# Design review: a nanobody against a Uma2 family endonuclease

The target was a Uma2 family endonuclease from Eubacteriales.

Target sequence, possibly one domain of the protein: MDKNNLGELLYAPTDVLLTEKDKPQPDIMFISKERLDIITDNYIKGAPDLVIEILSPSTGKWDRVKKSRLYYKHGVKEYWIVDPDYKVIEVFTPGEKNWNLFQSYDAEVILVSPLLSGLEIQLKDIFK

Starting nanobody (VHH), numbered sequentially along the chain: QVQLQESGGGSVQAGGSLRLSCVASGSISRIEEMDWYRQAPGKQRELVAGIENNGDTDYGDFVKGRFTISRDNAKNTVYLQMDSLKPEDTAVYYCAAWEIPNIFNFETYWGHGTQVTVSS

Computed backbone of the complex, before any changes:
Amino acid sequence: MDKNNLGELLYAPTDVLLTEKDKPQPDIMFISKERLDIITDNYIKGAPDLVIEILSPSTGKWDRVKKSRLYYKHGVKEYWIVDPDYKVIEVFTPGEKNWNLFQSYDAEVILVSPLLSGLEIQLKDIFK
Amino acid sequence: QVQLQESGGGSVQAGGSLRLSCVASGSISRIEEMDWYRQAPGKQRELVAGIENNGDTDYGDFVKGRFTISRDNAKNTVYLQMDSLKPEDTAVYYCAAWEIPNIFNFETYWGHGTQVTVSS
């Protein structure tokens, strides 16, 4: 991610302080170089530019809906949902009422981010 | 479908106060949270305050204790009391409501906005 000096990739466990009560830990997040001041030693102060969540069998559907709403509410600019069982990544950008699907990718495809020009990730490298 | 109507905007001198109101109508039984957002010219819309059905509140960092969100459940109305107003608070203020119509999705409804102008 930082190959083109675009910003910083961070991984769980890292708290994102959206409010005093809402402190999610995204699986992966990206923060652009213009906003690196929100990164502190122990937490992220405010919404990352990109949030990536990896589904697990233990993730409840209600928890997923509430988390996605939380990121939408606080102005996350791009949101990825990774389904490791189907080896699919769905990329979302903010819409009027909810997230809008930008594109869905499968394991044989290189990911292209609408936010991060120049980012290319092969899905097979994410899924092992 | 949810309709939201804001009121209470206007012009005020710096240091003054305004109280915004937002009345929700329509199919309101599934609303989980009501929020206030604002948008100044040339800027992105940003969260000012939110209040959940259980009464939990949150506020944007720039509020710094100057604004208070509250709700009258009997009237389906949410208020934003804005004190110690600054010229930087000049914006269109939007009421928003969101609901989870099913376990797979959420939906956000927006009001038309009310102008707040703070003169120095």
């Amino acid at each position: 991610m930082d190959k083109n000096n675009l910003g910083e990739l961070l991984y769980a466990p890292t708290d994102v302080l959206l409010t005093e009560k809402d402190k999610p830990q995204p699986d992966i997040m990206f923060i652009s170089k213009e906003r690196l001041d929100i990164i502190t030693d122990n937490y992220i102060k405010g919404a990352p530019d990109l949030v990536i969540e990896i589904l697990s069998p233990s993730t409840g559907k209600w928890d997923r809906v509430k988390k996605s709403r939380l990121y939408y509410k606080h102005g996350v600019k791009e949101y990825w949902i990774v389904d490791p069982d189907y080896k699919v990544i769905e990329v979302f950008t903010p819409g009027e009422k909810n997230w809008n699907l930008f594109q869905s990718y499968d394991a044989e495809v290189i990911l292209v981010s609408p936010l991060l020009s120049g980012l290319e990730i092969q899905l097979k490298d994410i899924f092992k | 479908q949810v309709q939201l109507q804001e009121s209470g905007g206007g012009s005020v001198q710096a240091g003054g106060s305004l109280r915004l109101s937002c009345v929700a109508s329509g199919s309101i039984s599934r609303i989980e949270e009501m929020d206030w957002y604002r948008q100044a010219p040339g800027k992105q819309r940003e969260l000012v305050a939110g209040i959940e059905n259980n009464g939990d509140t949150d506020y944007g960092d720039f509020v710094k204790g100057r604004f208070t969100i509250s709700r009258d459940n009997a009237k389906n109305t949410v208020y934003l009391q804005m004190d110690s107003l600054k010229p930087e608070d000049t914006a269109v203020y939007y009421c928003a409501a969101w609901e989870i119509p099913n376990i797979f999705n959420f939906e956000t409804y927006w009001g038309h906005g009310t102008q707040v102008t703070v003169s120095s």

Nothing here was measured: the structures were computed, and every judgment of binding was inferred from them.

## 1. Positions 56, 103 and 106

The first variant combined D to T at position 56, I to F at position 103 and F to L at position 106. In the starting baseline, D56 in CDR2 formed a salt bridge with target K21. In CDR3, I103 rested against target K61 and W62, while F106 lay among target S68, R69, Y72, N98 and W99, its backbone hydrogen-bonded to N98.

The variant ranked far lower and was dropped. It could not be placed reliably on the target. Leucine may have filled the broad site around position 106 less well than phenylalanine, but no single swap could be blamed.

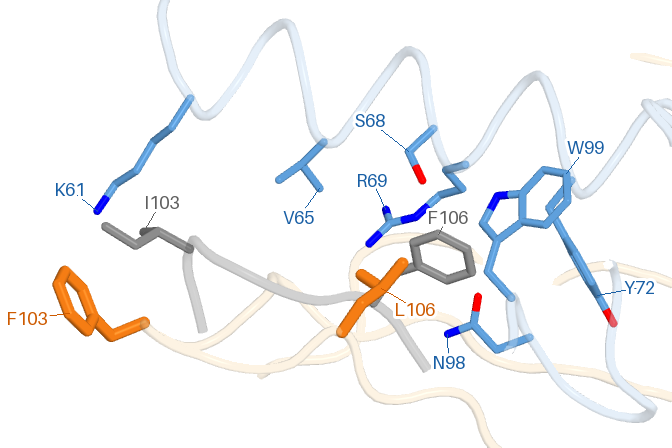
F to L at position 106 and I to F at position 103, with old side chains gray, new ones orange, and target K61, V65, S68, R69, Y72, N98 and W99 blue. The close-ups each come from a single predicted structure, whose polar contacts are dashed; the text counts only contacts that most of the models share.

## 2. Position 33

In CDR1, E to D at position 33 shortened an acidic side chain that formed a salt bridge with target K73.

The result was a predicted loss, so the starting design remained the baseline. No dependable pose emerged. Since the charge was unchanged, the shorter side chain may have placed its carboxylate less well in these surroundings.

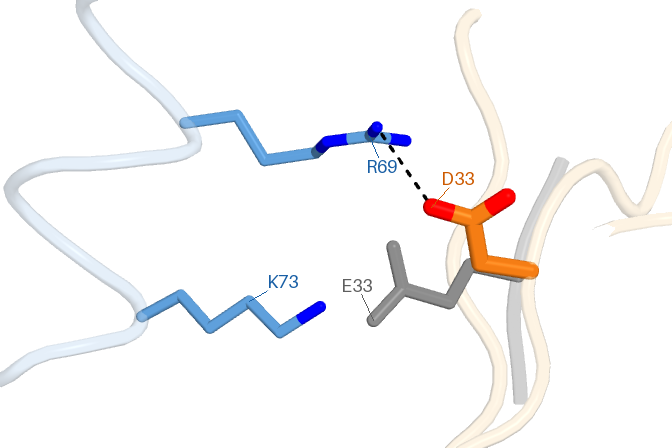
E to D at position 33, beside target R69 and K73.

## 3. Position 35

The swap of D to W at position 35 replaced a small CDR1 acid that only grazed target K73.

It was predicted to impair binding and was not kept. The nanobody's placement became uncertain. Tryptophan may have been too bulky this close to the target helix carrying K73.

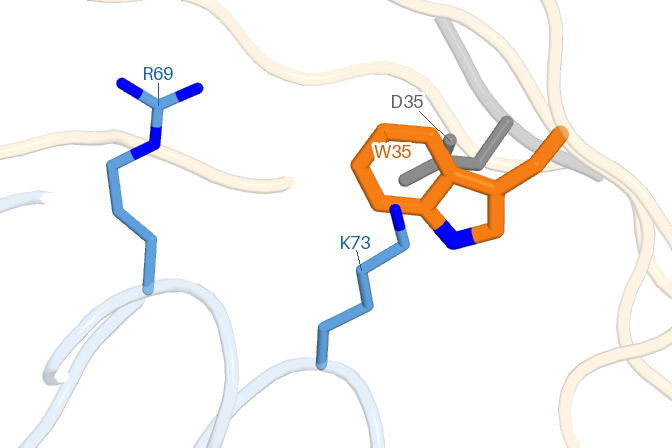
D to W at position 35, with target R69 and K73.

## 4. Position 100

This variant made the CDR3 swap of I to G at position 100, where isoleucine had packed against target W62.

It ranked lower, leaving the baseline unchanged. There was no trustworthy complex to inspect, but glycine probably gave up hydrophobic contact with the target's indole ring and may also have loosened the loop.

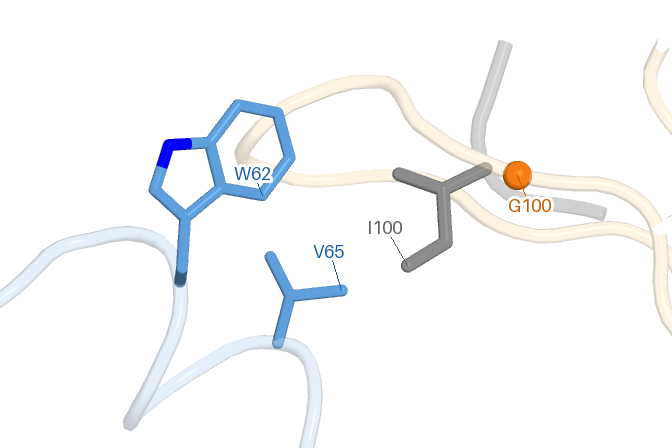
I to G at position 100, near target W62 and V65.

## 5. Position 103

Further along CDR3, I to P at position 103 changed the residue lying against target K61 and W62.

The variant ranked higher and became the baseline. Proline touched the same target residues, so the contacts did not explain the gain. Replacing the beta-branched isoleucine may have let the loop adopt a more suitable shape.

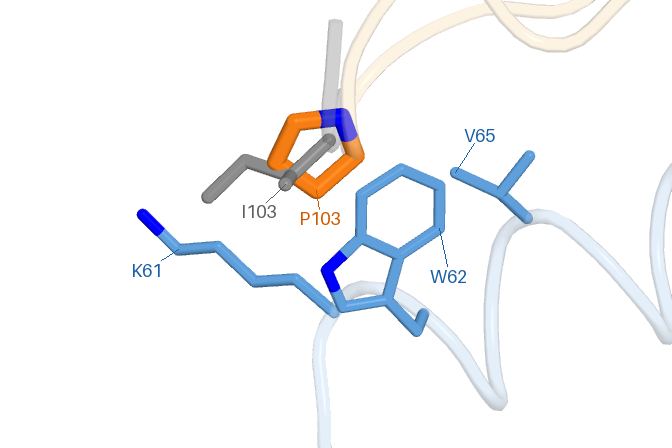
I to P at position 103, with target K61, W62 and V65.

## 6. Position 106

The swap of F to W at position 106 enlarged the ring that sat among target S68, R69, Y72, N98 and W99.

A large predicted loss followed, and phenylalanine stayed. Tryptophan retained most of the packing and the backbone hydrogen bond to target N98, but it no longer touched S68. The neighboring binder residue N105 also lost its hydrogen bond to target N98. The site appeared closely fitted to phenylalanine, with a larger ring disturbing the loop around it.

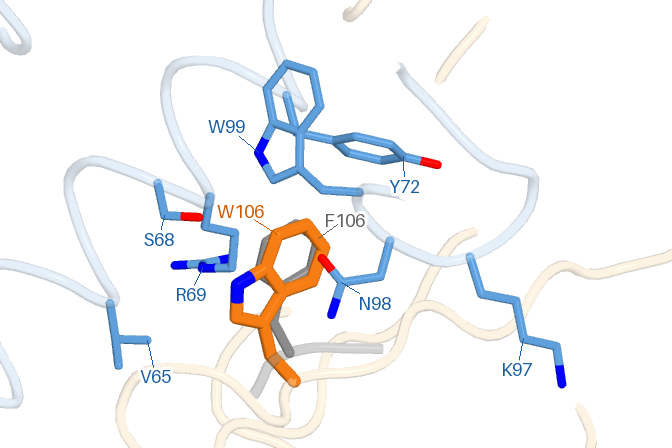
F to W at position 106, among target V65, S68, R69, Y72, K97, N98 and W99.

## 7. Positions 35, 52 and 98

Three swaps came together: D to S at position 35, E to Q at position 52 and W to F at position 98. In the baseline, D35 brushed target K73, E52 formed a salt bridge with target K21, and W98 lay against target R69, Y72 and K73.

The combination was predicted to improve binding, and all three swaps entered the baseline. S35 remained marginal, Q52 traded the salt bridge for a faint contact with target D22, and F98 kept the tryptophan's partners. New packing appeared elsewhere: binder E33 against target K73, I100 against target K66, and T108 against target Y72. Smaller side chains at 35 and 98 may have let the nanobody settle closer, although no swap was tested alone.

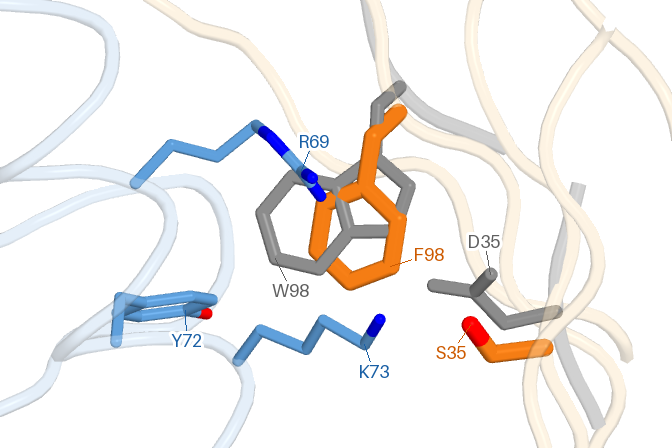
W to F at position 98 and D to S at position 35, with target R69, Y72 and K73.

## 8. Position 107

In CDR3, E to H at position 107 replaced a glutamate that both packed against target K97 and formed a salt bridge with it.

The ranking was essentially unchanged, and the baseline kept glutamate. Histidine preserved the packing without the salt bridge. That charge pair therefore seemed to contribute little, as is common when water can readily solvate both partners.

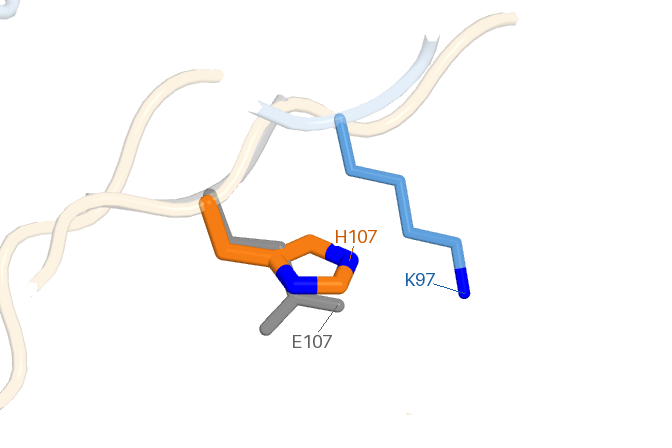
E to H at position 107, beside target K97.

## 9. Positions 56, 98 and 109

This variant joined D to E at position 56, F to L at position 98 and Y to R at position 109. D56 had packed and paired its charge with target K21, F98 had covered target R69, Y72 and K73, and Y109 had only skimmed target K97.

It ranked far lower and was set aside. E56 maintained the contacts with target K21, but L98 reached only target R69, and R109 brought a positive charge close to target K97. Binder I100 also lost its packing against target V65, K66 and R69. Reduced coverage of the helix and charge repulsion were both plausible causes, and their effects could not be separated.

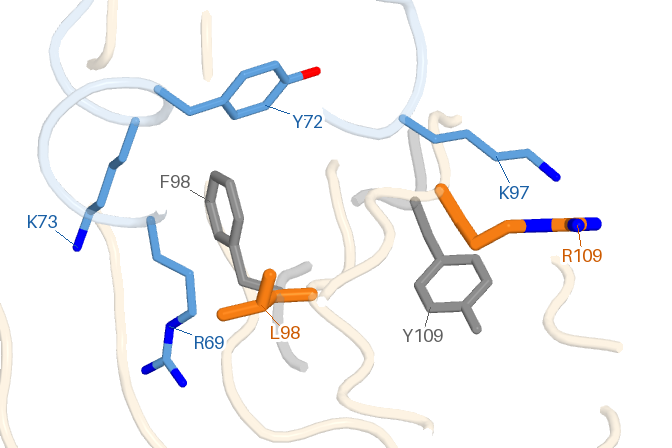
F to L at position 98 and Y to R at position 109, with target R69, Y72, K73 and K97.

## 10. Position 98

A single swap, F to Q at position 98, put a polar amide in place of the ring spanning target R69, Y72 and K73.

Binding was predicted to be impaired, so F98 was retained. Glutamine packed against target R69 and hydrogen-bonded to it, but lost the packing against Y72 and K73. Binder E107 also lost its packing and salt bridge with target K97. The new hydrogen bond apparently could not make up for a broad aromatic face against the helix.

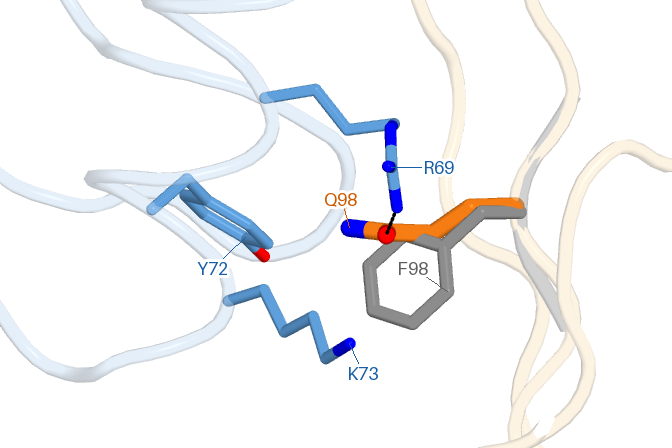
F to Q at position 98, facing target R69, Y72 and K73.

## 11. Position 33

The swap from variant 2, E to D at position 33, was made on the current baseline. Here E33 formed salt bridges with target R69 and K73 and also packed against K73.

This time it gave a predicted gain, and D33 joined the baseline. Aspartate kept all of those contacts, while the CDR2 contacts rearranged. Binder Q52 gained a hydrogen bond to target D22. Binder D56 gained one to target T19, lost its salt bridge with K21 and came near the like-charged E20.

The opposite outcomes of the same swap pointed to a dependence on context. The intervening changes at 35, 52, 98 and 103 may have seated the nanobody so that a shorter acid fitted better.

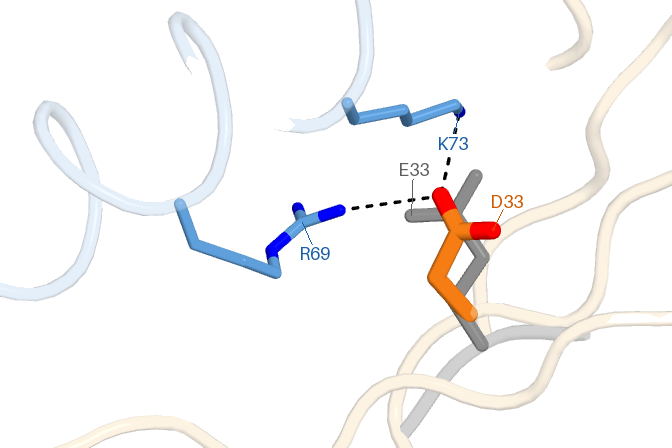
E to D at position 33, shown with target R69 and K73.

## 12. Position 103

With P to Y at position 103, a large aromatic residue replaced the proline resting on target K61 and W62.

The variant ranked about level with the baseline, which kept proline. Tyrosine touched the same residues, although binder I100 lost its packing against target K66, and F104 against target K61. Its larger surface may have offset those losses. Proline's rigidity did not appear essential here.

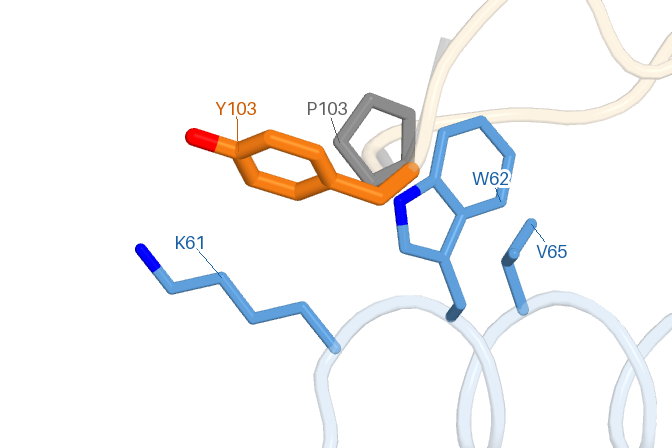
P to Y at position 103, near target K61, W62 and V65.

## 13. Position 58

In CDR2, D to G at position 58 removed a side chain that lay against target T19 and H74 and formed a salt bridge with K73.

The predicted loss was large, and the swap was discarded. No reliable binding arrangement was found. Aspartate had linked the target's T19 loop with the end of its helix, so it probably served as an anchor. Added backbone flexibility from glycine could also have contributed.

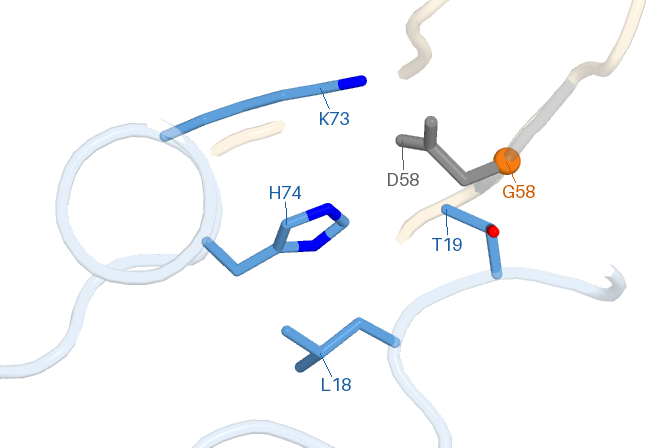
D to G at position 58, with the variant overlaid on the baseline pose beside target L18, T19, K73 and H74.

## 14. Position 32

The swap of E to D at position 32 shortened a CDR1 residue that had no consistent contact with the target.

This variant ranked lower, and E32 stayed. Aspartate formed a new salt bridge with target R69, binder D56 was no longer close to target E20, and binder I100 lost its packing against target K66. These mixed changes did not clearly explain the result. Because target R69 already paired with binder D33, another acid may have added little.

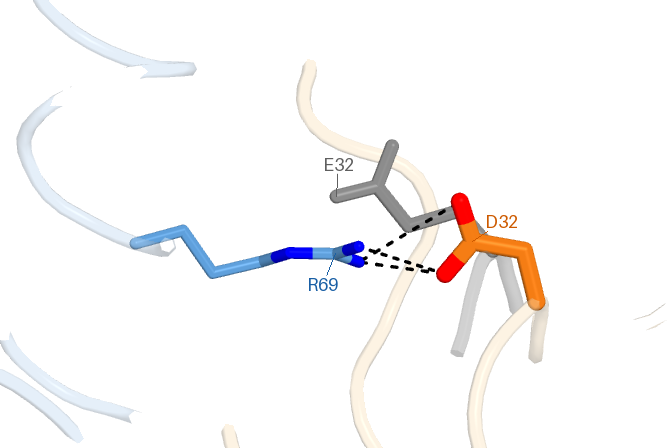
E to D at position 32, beside target R69.

## 15. Position 33

Here D to S at position 33 replaced the acid that paired with target R69 and K73 and packed against K73.

The swap was predicted to impair binding severely and was not adopted. The complex could no longer be modelled with confidence. Serine is small and polar but neutral, which suggested that the negative charge mattered beside these basic residues.

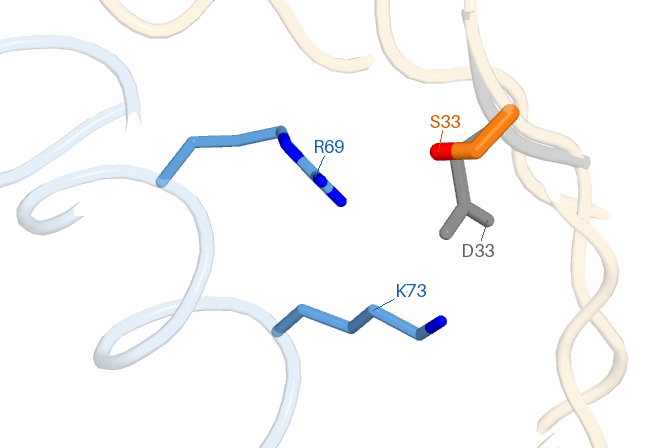
D to S at position 33, with the variant superimposed on the baseline pose near target R69 and K73.

## 16. Positions 54, 104 and 108

The swaps were N to D at position 54, F to Y at position 104 and T to V at position 108. N54 had scarcely reached target K21, and F104 had leaned on target K61. T108 had packed against target Y72 and K97, hydrogen-bonding to the K97 backbone through both its side chain and its own backbone.

Together they made no appreciable difference to the ranking, and none was carried forward. D54 gained a salt bridge with target K21, and Y104 added a hydrogen bond to target K61. V108 kept the packing and the backbone pairing but lacked the hydroxyl for the side-chain bond. Binder E107 lost its packing and salt bridge with target K97. Gains and losses may have cancelled, or each may have been small.

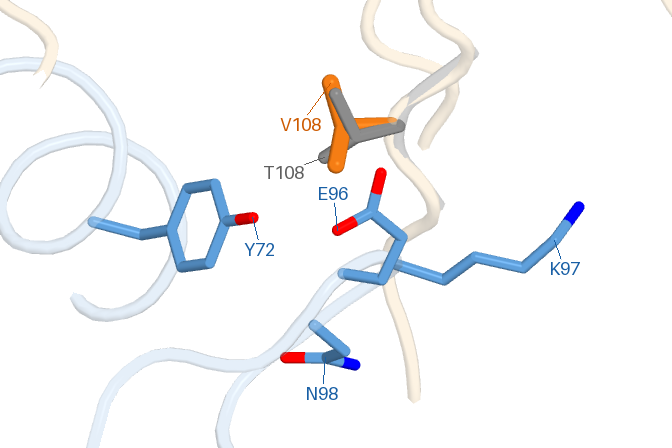
T to V at position 108, with target Y72, E96, K97 and N98.

## 17. Position 33

The swap of D to Y at position 33 introduced a bulky, neutral ring where aspartate had paired with target R69 and K73.

The variant ranked far below the baseline, so D33 remained. The nanobody adopted a different pose, with Y33 against target W62. Losing the charge, perhaps compounded by the extra bulk, probably made the earlier arrangement unfavorable, in line with the serine result.

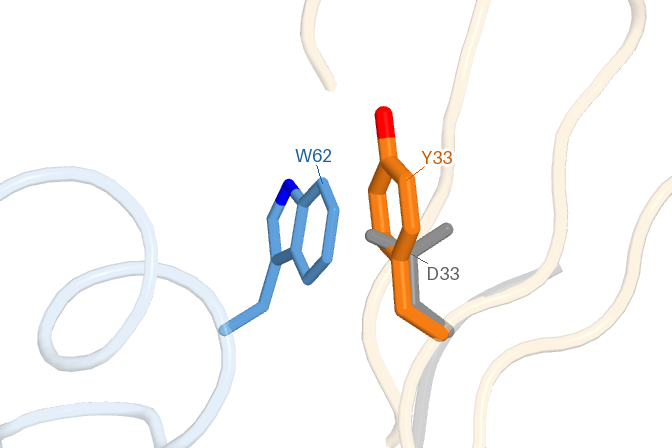
D to Y at position 33 beside target W62, with the baseline binder overlaid on the variant's pose.

## 18. Positions 35, 56 and 104

This variant combined S to Q at position 35, D to Y at position 56 and F to Q at position 104. S35 had lightly touched target K73, and F104 had rested on target K61. D56 had packed against target K21 and hydrogen-bonded to T19 and the K21 backbone, close to the acidic E20 and D22.

The outcome was a large predicted loss, and the baseline stood. The pose was too uncertain to assign contacts. Crowding at 35, lost hydrogen bonds at 56 and lost aromatic packing at 104 were all possible causes.

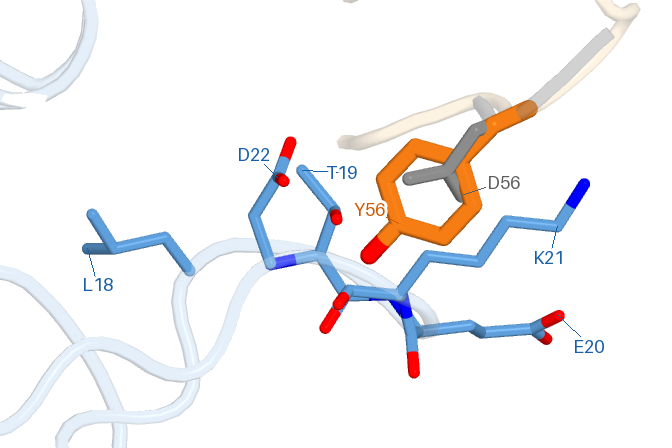
D to Y at position 56, with the variant laid over the baseline pose beside target L18, T19, E20, K21 and D22.

## The resulting design

The best design overall was variant 11, which ranked far higher than the start and had a confidently predicted interface. It carried E to D at position 33, D to S at position 35, E to Q at position 52, W to F at position 98 and I to P at position 103.

Final sequence: QVQLQESGGGSVQAGGSLRLSCVASGSISRIEDMSWYRQAPGKQRELVAGIQNNGDTDYGDFVKGRFTISRDNAKNTVYLQMDSLKPEDTAVYYCAAFEIPNPFNFETYWGHGTQVTVSS

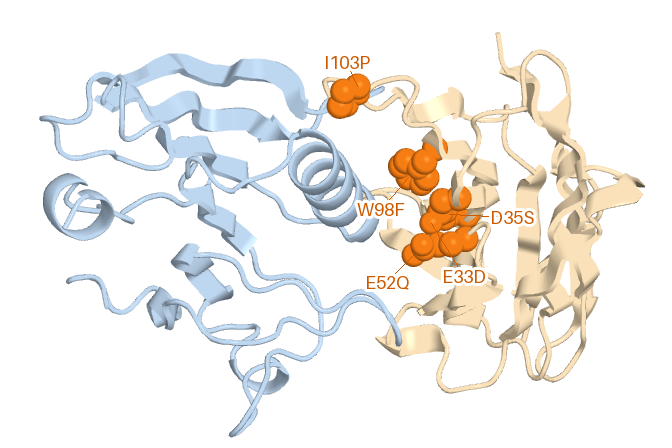
The whole final complex, with the target pale blue, the binder pale orange and the side chains that differ from the start as orange spheres.

## What the predictions favored

The predictions favored acidic side chains facing the basic end of the target helix. Binder D33 paired with target R69 and K73, and binder D58 with target K73. Every neutral replacement tried at either position brought a large predicted loss, while the better length of acid at 33 depended on the rest of the design.

Along the same helix, they favored well-fitted hydrophobic residues in CDR3. Phenylalanine suited position 106 much better than tryptophan, an aromatic ring at 98 covered target R69, Y72 and K73, and isoleucine at 100 met target W62, V65 and K66. Position 103 accepted proline or tyrosine about equally.

Hydrogen bonds lined the edges. Binder Q52 and D56 met the target loop from T19 to D22, while binder N105, T108 and W110 met the loop from E96 to N98. Salt bridges in these regions, to target K21 and K97, appeared dispensable.

The predictions argued against neutralizing 33 or 58, enlarging the ring at 106, giving up the ring at 98, stripping the side chain from 100 and placing a bulky residue at 35. An added polar contact was no assurance of a predicted gain, particularly when CDR3 packing was lost along with it.